A tryptophan lies exposed on a strand of leucine-rich repeat-containing protein 40 from Rhabditida, at one end of a site that mixes hydrophobic side chains with charged ones. The binder is a nanobody, edited by a script, and each candidate is compared with the parent sequence, the best design up to that point. All structures and binding outcomes here come from computation, and none is measured.

Target: MSTGVLPFVKGIDFSYNDFSGDRFPVEVEQMTQMTWLKLNHACLERVPDELSRLTNLEHLQMTCNTLSSVHGELSDLPRLRSVIVRHNQIKTSGIPTDIFRMKDLTIIDFSHNTLREVPPNLEYAKCAIVLNLSHNNIENIPNAVFSNLIDLLYLDLSNNKLEMLPPQIRRLTTLQVLRLSNNPLHHFQLKQLPSMKALRVLHMRNTSRTLENIPPTLDDLDNLQDVDFSHNNLPEVPDCLYKLKKLRKLDISHNQVFYLTSYFRCSC

Starting nanobody: QVQLVESGGGLVQAGGSLRLSCAASGSISGFLIAGWYRQAPGKQRELVAAIFGDGTATYADSVKGRFTLSRDNAKNTVYLQMNSLKPEDTAVYYCNVLTDYSYWGQGTQVTVSS

Modelled complex:
Amino acid sequence: MSTGVLPFVKGIDFSYNDFSGDRFPVEVEQMTQMTWLKLNHACLERVPDELSRLTNLEHLQMTCNTLSSVHGELSDLPRLRSVIVRHNQIKTSGIPTDIFRMKDLTIIDFSHNTLREVPPNLEYAKCAIVLNLSHNNIENIPNAVFSNLIDLLYLDLSNNKLEMLPPQIRRLTTLQVLRLSNNPLHHFQLKQLPSMKALRVLHMRNTSRTLENIPPTLDDLDNLQDVDFSHNNLPEVPDCLYKLKKLRKLDISHNQVFYLTSYFRCSC
Amino acid sequence: QVQLVESGGGLVQAGGSLRLSCAASGSISGFLIAGWYRQAPGKQRELVAAIFGDGTATYADSVKGRFTLSRDNAKNTVYLQMNSLKPEDTAVYYCNVLTDYSYWGQGTQVTVSS
């Protein structure tokens, strides 16, 4: 039984308080029964050291702060299931090598930060279901990163600086949602995507799509329901899209499309 | 905070049916993904079925055609209808709801006897 500060409290929302200048309450380290903690808009300049004592913590949000790093102390939290650090200033060098080895981590959200590459140790996040790395400066994905993400259902890499994807993306055979919008993917020919048979949503707005870099085998993605190829200067709807039996939503806006073919059909 | 309460597990003969329910104590209307996972002794947890916020469901190959996932947004509840059960379906079944948080239920045992 906890006898410390607020001993029965299971979670605290400290959002919209001012903890700048290391003013975070040291007494929080006594609150070992907590399972969730929100520190959004809290003027945090660094992760408070007190969090390392919260061994029952399952959910941590630290959105909209000025964090430049996520300290390795979080990697010792045995029950952590989600880490949400959206809208900070985190660089790839500010992510400790062991943070992704937490065995129950299912939600990883580092969107709206300053990452220049996908962290290579992300390959160890075997339980990840949702990975959001959108709105960073990512130029590079190490080849092995996707090797062990066998449960991944949702991947958002939109609004980065990616020119290509590693061929290992084909190993994401459970992935249902792939968001790649707003990347200069000049060198990505989509050849790996036909292996990703579970894919339902493919968003590639403003990704340098041409008829040449959209393979005809994309029609093997029998589960595609939502395709966004807007803002690509396509002269026509790619032929493979006419063969997608489950397609319900197609965004081809802001292209150069002037006609549809007379044999556009929903194959049964 | 959202708590997930699973119910509907139990012992059933092969070929039988069970309906699992996962009731949320608060609103889950903004969920990204909700679903069911299972873990047999000595095995890794595996996805059984998931539904996205837009209503689209997916199923593991081992359960396709036998299991149906559905939801009732008014009741904040996700269901798994399990038909034609096999001894290989024996496991602890966990409900998972992903919002900004990853919520897990405590698990419910399903045992299928031959």
């Amino acid at each position: 039984m906890s006898t410390g500060v607020l001993p029965f409290v299971k979670g605290i929302d400290f959002s919209y308080n001012d903890f700048s200048g290391d003013r975070f309450p040291v007494e929080v380290e006594q609150m070992t029964q907590m399972t969730w903690l929100k520190l959004n808009h809290a003027c945090l300049e660094r992760v408070p050291d007190e969090l390392s004592r919260l061994t029952n913590l399952e959910h941590l949000q630290m959105t909209c702060n000025t964090l430049s790093s996520v300290h390795g102390e979080l990697s010792d939290l045995p029950r952590l299931r989600s880490v949400i650090v959206r809208h900070n200033q985190i660089k790839t060098s500010g992510i400790p090598t062991d943070i992704f080895r937490m065995k129950d981590l299912t939600i990883i959200d580092f969107s709206h930060n300053t990452l220049r590459e996908v962290p290579p140790n992300l390959e160890y996040a075997k339980c990840a279901i949702v990975l959001n790395l959108s709105h960073n400066n990512i130029e590079n994905i190490p080849n092995a990163v996707f090797s062990n993400l066998i449960d991944l259902l949702y991947l958002d890499l939109s609004n980065n600086k990616l020119e290509m994807l590693p061929p290992q993306i084909r190993r994401l055979t459970t992935l249902q949602v792939l968001r790649l919008s707003n990347n200069p993917l000049h060198h990505f020919q989509l050849k790996q995507l036909p292996s990703m048979k579970a894919l339902r949503v493919l968003h590639m707005r403003n990704t340098s799509r041409t008829l040449e870099n959209i393979p005809p085998t994309l029609d093997d993605l029998d589960n595609l329901q939502d395709v966004d190829f807007s803002h690509n200067n396509l002269p026509e709807v790619p032929d493979c899209l006419y063969k997608l039996k489950k397609l319900r939503k197609l965004d081809i806006s802001h292209n150069q499309v002037f006609y549809l073919t007379s044999y556009f059909r929903c194959s049964c | 905070q959202v708590q997930l309460v699973e119910s509907g597990g139990g012992l059933v003969q092969a070929g039988g049916s069970l309906r699992l329910s996962c009731a949320a104590s608060g609103s889950i209307s903004g969920f990204l993904i909700a679903g069911w996972y299972r873990q047999a002794p000595g095995k890794q947890r595996e996805l059984v079925a998931a539904i996205f916020g837009d209503g689209t469901a997916t199923y593991a190959d081992s359960v396709k055609g036998r299991f149906t996932l559905s939801r009732d947004n008014a009741k904040n509840t996700v269901y798994l209808q399990m038909n034609s059960l096999k001894p290989e379906d024996t496991a602890v079944y966990y409900c998972n709801v992903l919002t900004d948080y990853s919520y897990w239920g405590q698990g419910t045992q399903v045992t299928v006897s031959s």

Residues are numbered sequentially along each chain, without an antibody numbering scheme.

## Candidate 1

Q: The binder's Y101, in CDR3, rests against target W36, K38, H59 and Q61. Does Y101Q undermine what the parent sequence already does well?

A: Yes, predicted binding weakens, and no reliable pose emerges. Glutamine is polar and flexible, and probably cannot replace a flat ring against these side chains.

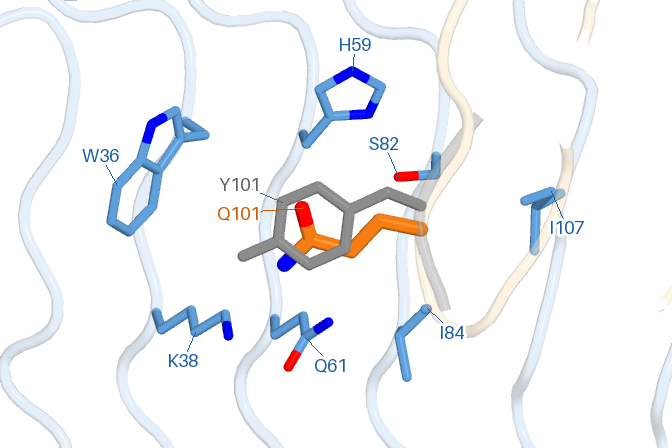
Y101Q, overlaid on the parent's pose near target W36, K38 and H59, with the old side chain gray, the new one orange and target residues blue. Dashes in these pictures mark polar contacts in a single prediction; a bond that most other predictions lack is treated as absent in the text.

## Candidate 2

Q: In the binder's CDR3, N96 grazes target I129, while Y101 lies against W36 and its neighbors. If N96R/Y101L were made, would binding suffer?

A: Yes, it is predicted to suffer, and the pose is uncertain. Losing the ring or adding a long, charged arginine could each be responsible.

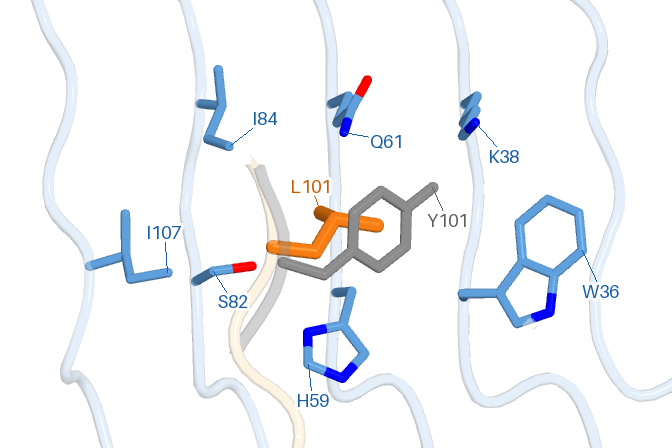
Y101L, overlaid on the parent's pose near target W36, K38 and H59.

## Candidate 3

Q: The binder's D54, in CDR2, forms a salt bridge with target R200. Is D54V/Y101L, which also replaces the tyrosine beside target W36, harmful or helpful?

A: Harmful, by prediction, with no dependable placement. A charge pair and an aromatic ring disappear together, so their costs cannot be separated.

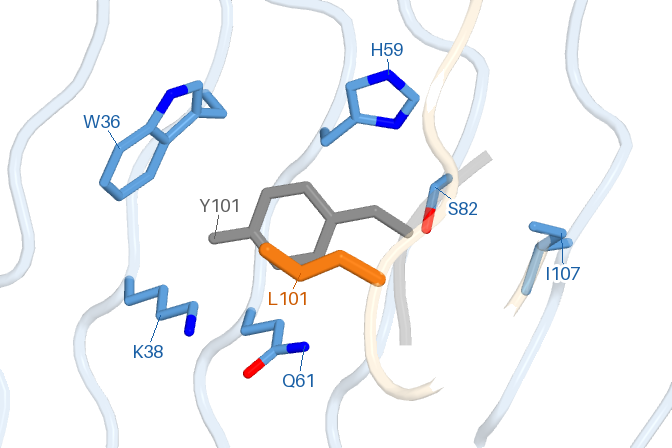
Y101L near target W36, K38 and H59.

## Candidate 4

Q: In the binder's CDR1, L32 touches target V130 and Y154, and I33 touches L153. What does L32F/I33A do to the interaction?

A: It loosens the modelled interaction, leaving the pose unresolved. Phenylalanine may crowd this hydrophobic patch, or alanine may leave a gap.

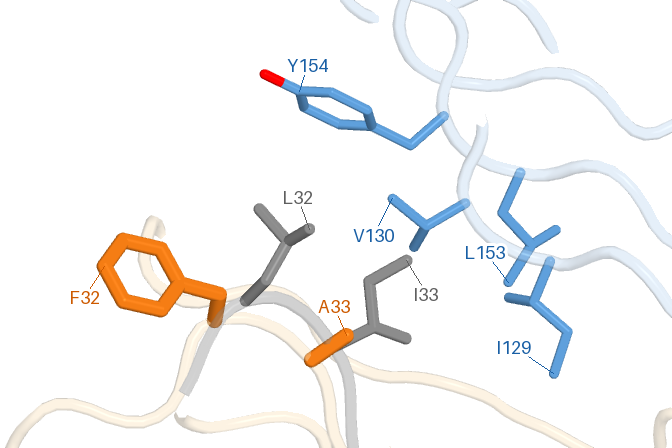
L32F/I33A, overlaid on the parent's pose near target V130, L153 and Y154.

## Candidate 5

Q: In the binder's CDR3, D100 pairs with target R86, while S102 hydrogen-bonds to T106 and H59 and touches R81 and I107. Is binding diminished in D100E/S102A?

A: No, predicted binding is enhanced, and this becomes the parent sequence. E100 keeps the salt bridge. A102 keeps the backbone bond to H59 and nestles against R81, T106 and I107. Binder R45 gains a salt bridge with target D151, and binder L98 reaches T106. Glutamate's extra length may let the loop settle better, though neither edit is tested alone here.

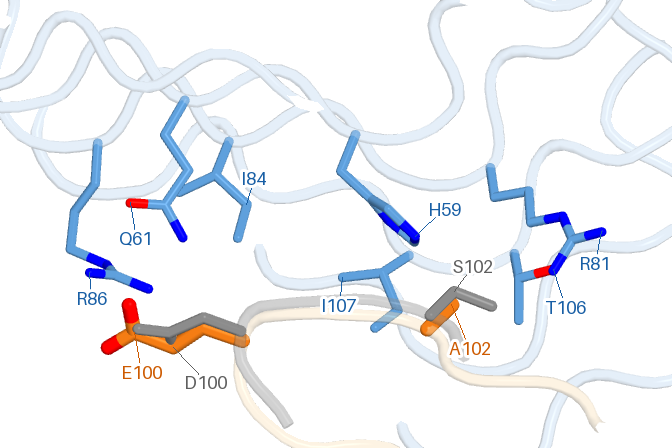
D100E/S102A near target H59, R81, R86 and T106.

## Candidate 6

Q: Binder Y101 now hydrogen-bonds to target K38 and leans on H59. Which direction does binding move with Y101V?

A: Sharply downward in the prediction, with no trustworthy pose. Valine is hydrophobic but short, and probably covers too little of this surface.

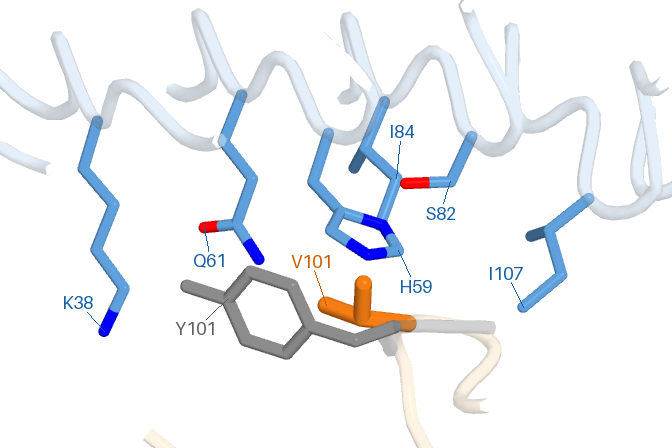
Y101V, overlaid on the parent's pose near target K38, H59 and Q61.

## Candidate 7

Q: In the binder's CDR2, T56 rests on target R200, and A57 makes no consistent contact. Does T56G/A57I undermine the parent sequence?

A: No, it improves predicted binding, and both edits carry forward. G56 only brushes R200, and I57 still has no lasting contact, so the contacts do not explain the gain. Glycine may allow a more comfortable turn.

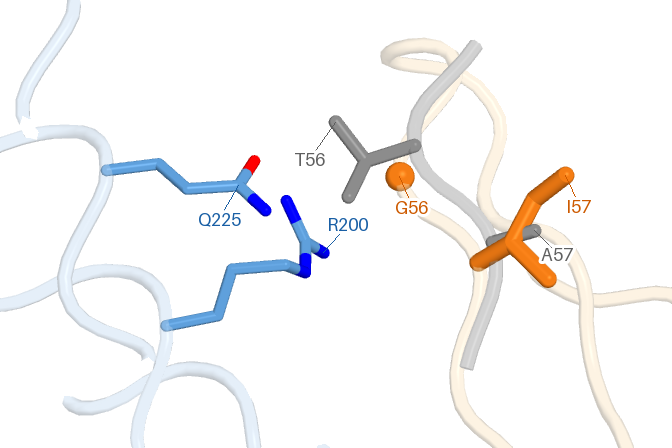
T56G/A57I near target R200 and Q225.

## Candidate 8

Q: Binder Y101 covers target W36, K38 and H59, while binder Y103 skims R81. If Y101W/Y103Q were made, would binding suffer?

A: No, it is expected to hold steady, and the parent stays. W101 covers the same residues, and Q103 just brushes H59. A broad aromatic face seems to matter more at 101 than tyrosine's hydroxyl.

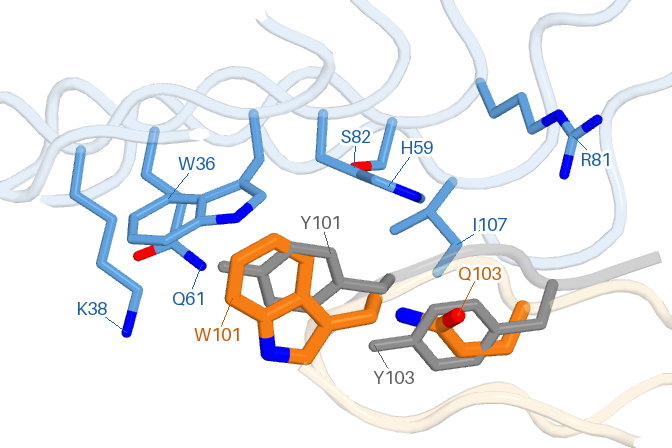
Y101W/Y103Q near target W36, K38, H59 and R81.

## Candidate 9

Q: Binder D54 still pairs with target R200. Is D54N harmful or helpful to the complex?

A: Very harmful, according to the prediction, and no convincing pose remains. Asparagine has nearly the shape of aspartate but no charge, which points to the salt bridge as the important feature.

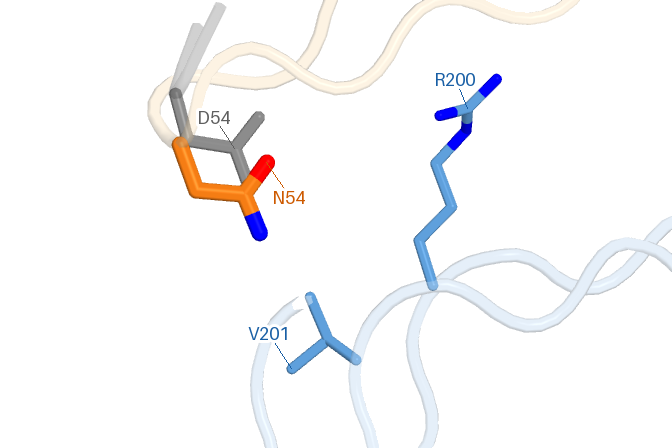
D54N near target R200 and V201.

## Candidate 10

Q: The binder's F52, in CDR2, contacts target L153, Q176 and R200, and its L98, in CDR3, contacts T106, I107 and I129. What does F52Y/L98D do to the interaction?

A: It greatly loosens the predicted interaction, and placement becomes unreliable. Burying aspartate against isoleucines is the likelier problem, although tyrosine's effect is not isolated.

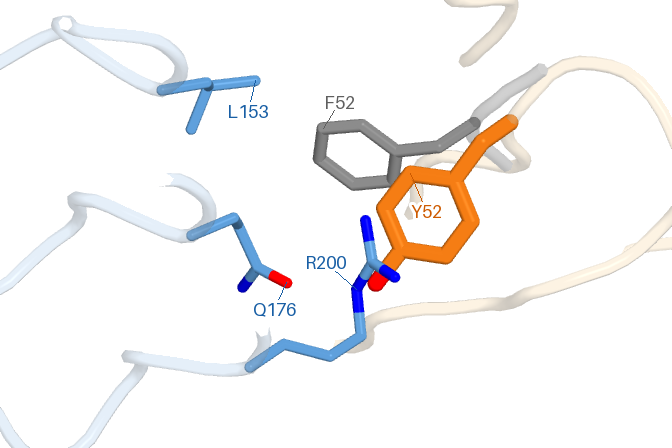
F52Y, overlaid on the parent's pose near target L153, Q176 and R200.

## Candidate 11

Q: Binder L98 and A102 both touch target T106 and I107, and A102's backbone bonds to H59 and R81. Is binding diminished in L98F/A102G?

A: Yes, computed binding is greatly diminished, with no settled pose. Phenylalanine may be too bulky, while glycine removes a packing methyl group and could slacken the loop.

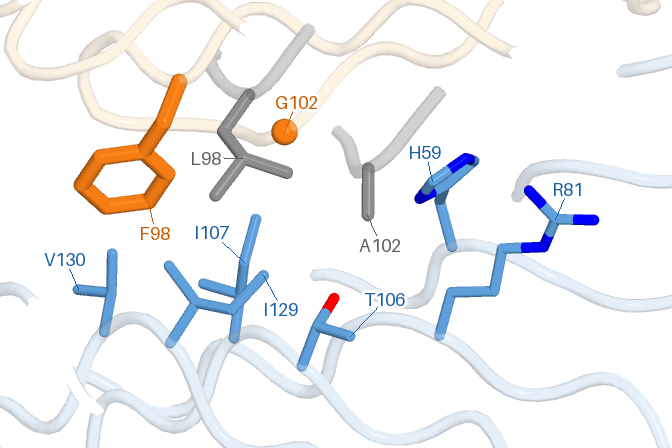
L98F/A102G near target R81, T106, I107 and I129.

## Candidate 12

Q: Binder A102 sits against target R81, T106 and I107. Which direction does binding move with A102S, a return to the starting residue?

A: Nowhere; predicted binding stays about flat, and alanine is kept. Serine regains its hydrogen bond to T106, but the backbone bonds to H59 and R81 go, as does binder L98's contact with T106. Either small residue seems to fit, hinting that D100E mattered more in candidate 5.

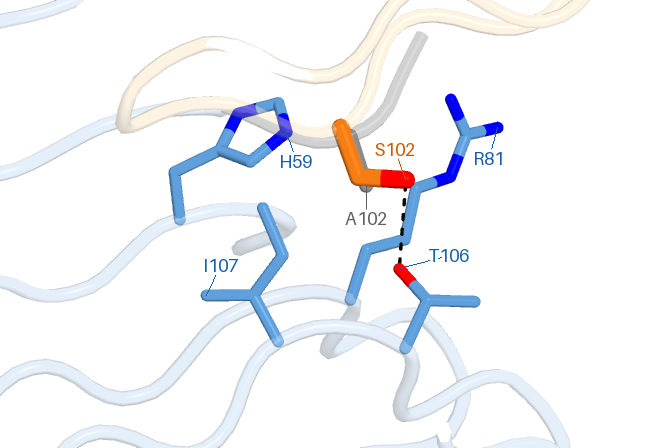
A102S near target H59, R81, T106 and I107.

## Candidate 13

Q: In the binder's CDR2, G56 lies at the edge of target R200, and T58 hydrogen-bonds to Q176. Does G56R/T58V undermine the parent sequence?

A: Yes, severely in the prediction, and the pose is in doubt. Arginine brings positive charge toward target R200 and K246, while valine lacks threonine's bonding hydroxyl. Either could hurt.

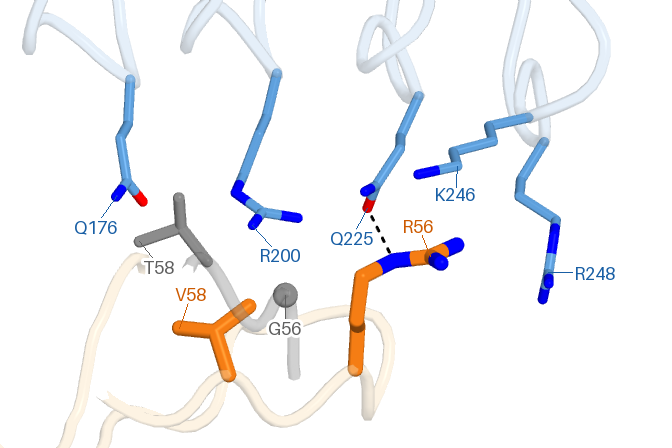
G56R/T58V near target Q176, R200 and K246.

## Candidate 14

Q: Binder G56 hardly meets target R200, whereas binder L98 fits against T106, I107 and I129. If G56Q/L98W were made, would binding suffer?

A: Yes, predicted binding suffers badly, without a credible pose. Tryptophan may overfill leucine's space, though losing glycine's flexibility could contribute too.

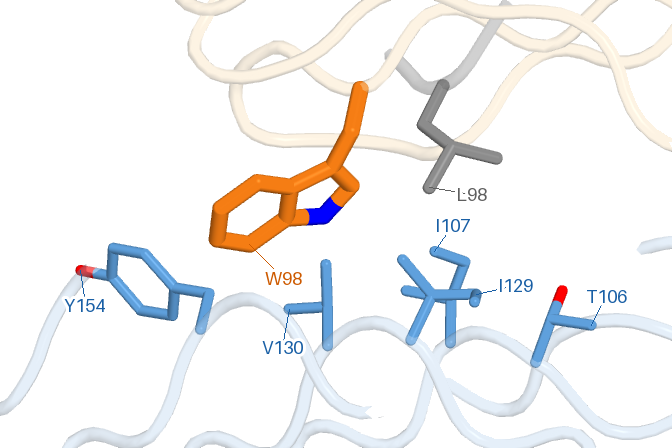
L98W near target T106, I107 and I129.

## Candidate 15

Q: Binder F52 spans target L153, Q176 and R200. Is F52V harmful or helpful?

A: Very harmful, as modelled. Valine touches L153 and Q176 but misses R200, and the nanobody shifts. Binder L47, T58 and L98 lose packing contacts, and binder R45 approaches the like-charged target R81. The smaller side chain apparently cannot hold this region in place.

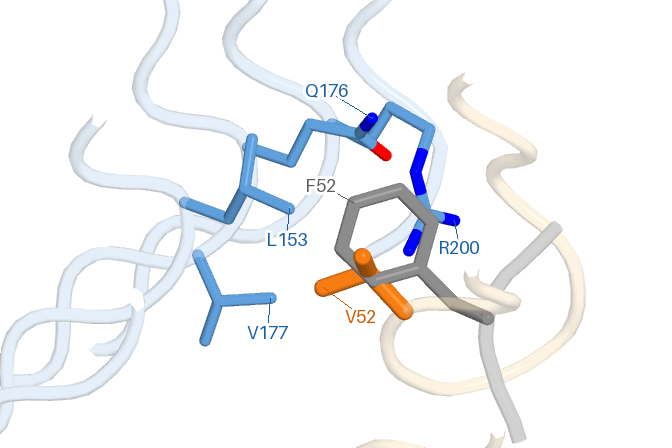
F52V near target L153, Q176 and R200.

## Candidate 16

Q: The parent still has F52 against target L153, Q176 and R200. What does F52W do to the interaction?

A: It tightens the predicted interaction greatly and becomes the parent sequence. Tryptophan keeps those contacts, extends to Y154 and V177, and hydrogen-bonds to Q176. In the binder's framework, R45 bonds to the backbone of target C127 and W104 reaches I129, although K64 nears the like-charged target K246. The larger ring system probably fills this surface better while supplying a hydrogen-bond donor.

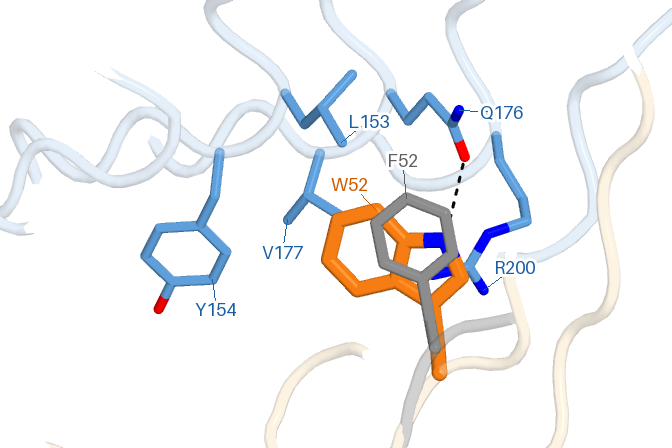
F52W near target L153, Y154, Q176, V177 and R200.

## Candidate 17

Q: Binder Y101 remains against target W36, K38 and H59. Is binding diminished in Y101S?

A: Yes, predicted binding falls steeply, and tyrosine stays. Serine hydrogen-bonds to target Q61 but loses the ring's packing. The nanobody shifts, gaining framework contacts while binder L32 and I33 leave target V130 and L153. A small polar residue apparently cannot anchor this end.

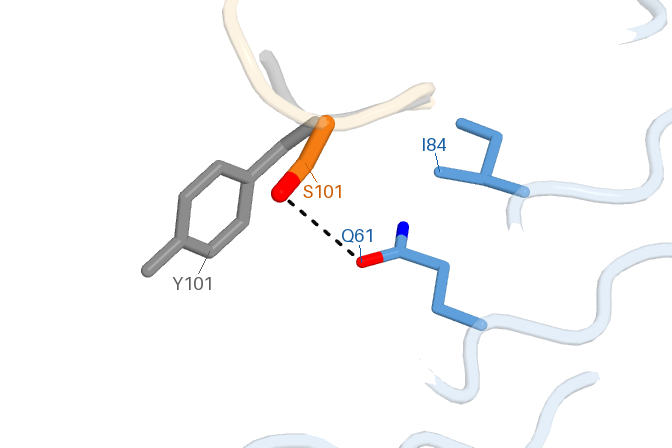
Y101S near target Q61 and I84, with the old binder overlaid on the new pose.

## What this target wants

The best design is candidate 16, carrying F52W/T56G/A57I/D100E/S102A. Its predicted binding is far better than the starting nanobody's, and its interface is modelled with confidence.

Final nanobody: QVQLVESGGGLVQAGGSLRLSCAASGSISGFLIAGWYRQAPGKQRELVAAIWGDGGITYADSVKGRFTLSRDNAKNTVYLQMNSLKPEDTAVYYCNVLTEYAYWGQGTQVTVSS

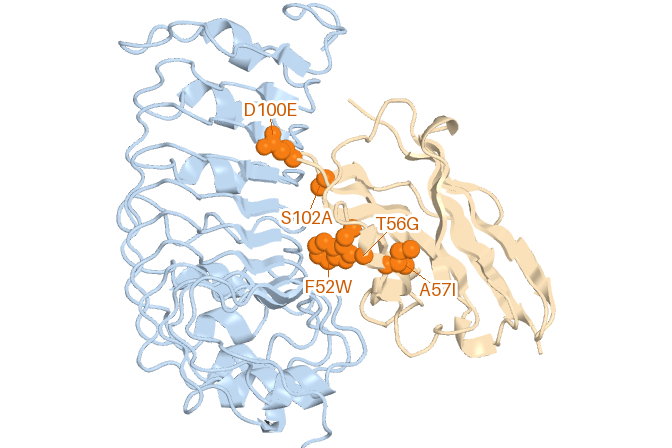
The whole final complex, with the target pale blue, the binder pale orange and side chains that differ from the start as orange spheres.

The predictions favor two aromatic anchors on the binder: tryptophan at 52, across target L153, Y154, Q176, V177 and R200, and tyrosine or perhaps tryptophan at 101, against W36, K38 and H59. They also favor acids facing the target's arginines, with binder D54 at R200 and E100 at R86. Binder position 102 suits alanine or serine, and G56 with I57 is favored as a pair.

On less direct evidence from combined edits, they favor keeping binder L98 against target I107 and I129, binder L32 and I33 on the patch around V130 and L153, and binder T58 bonded to Q176.

The clearest things to avoid are shrinking either aromatic anchor and neutralizing D54. Charge or extra bulk at 98 and long side chains at 56 also look unfavorable, though each is tested only alongside another edit.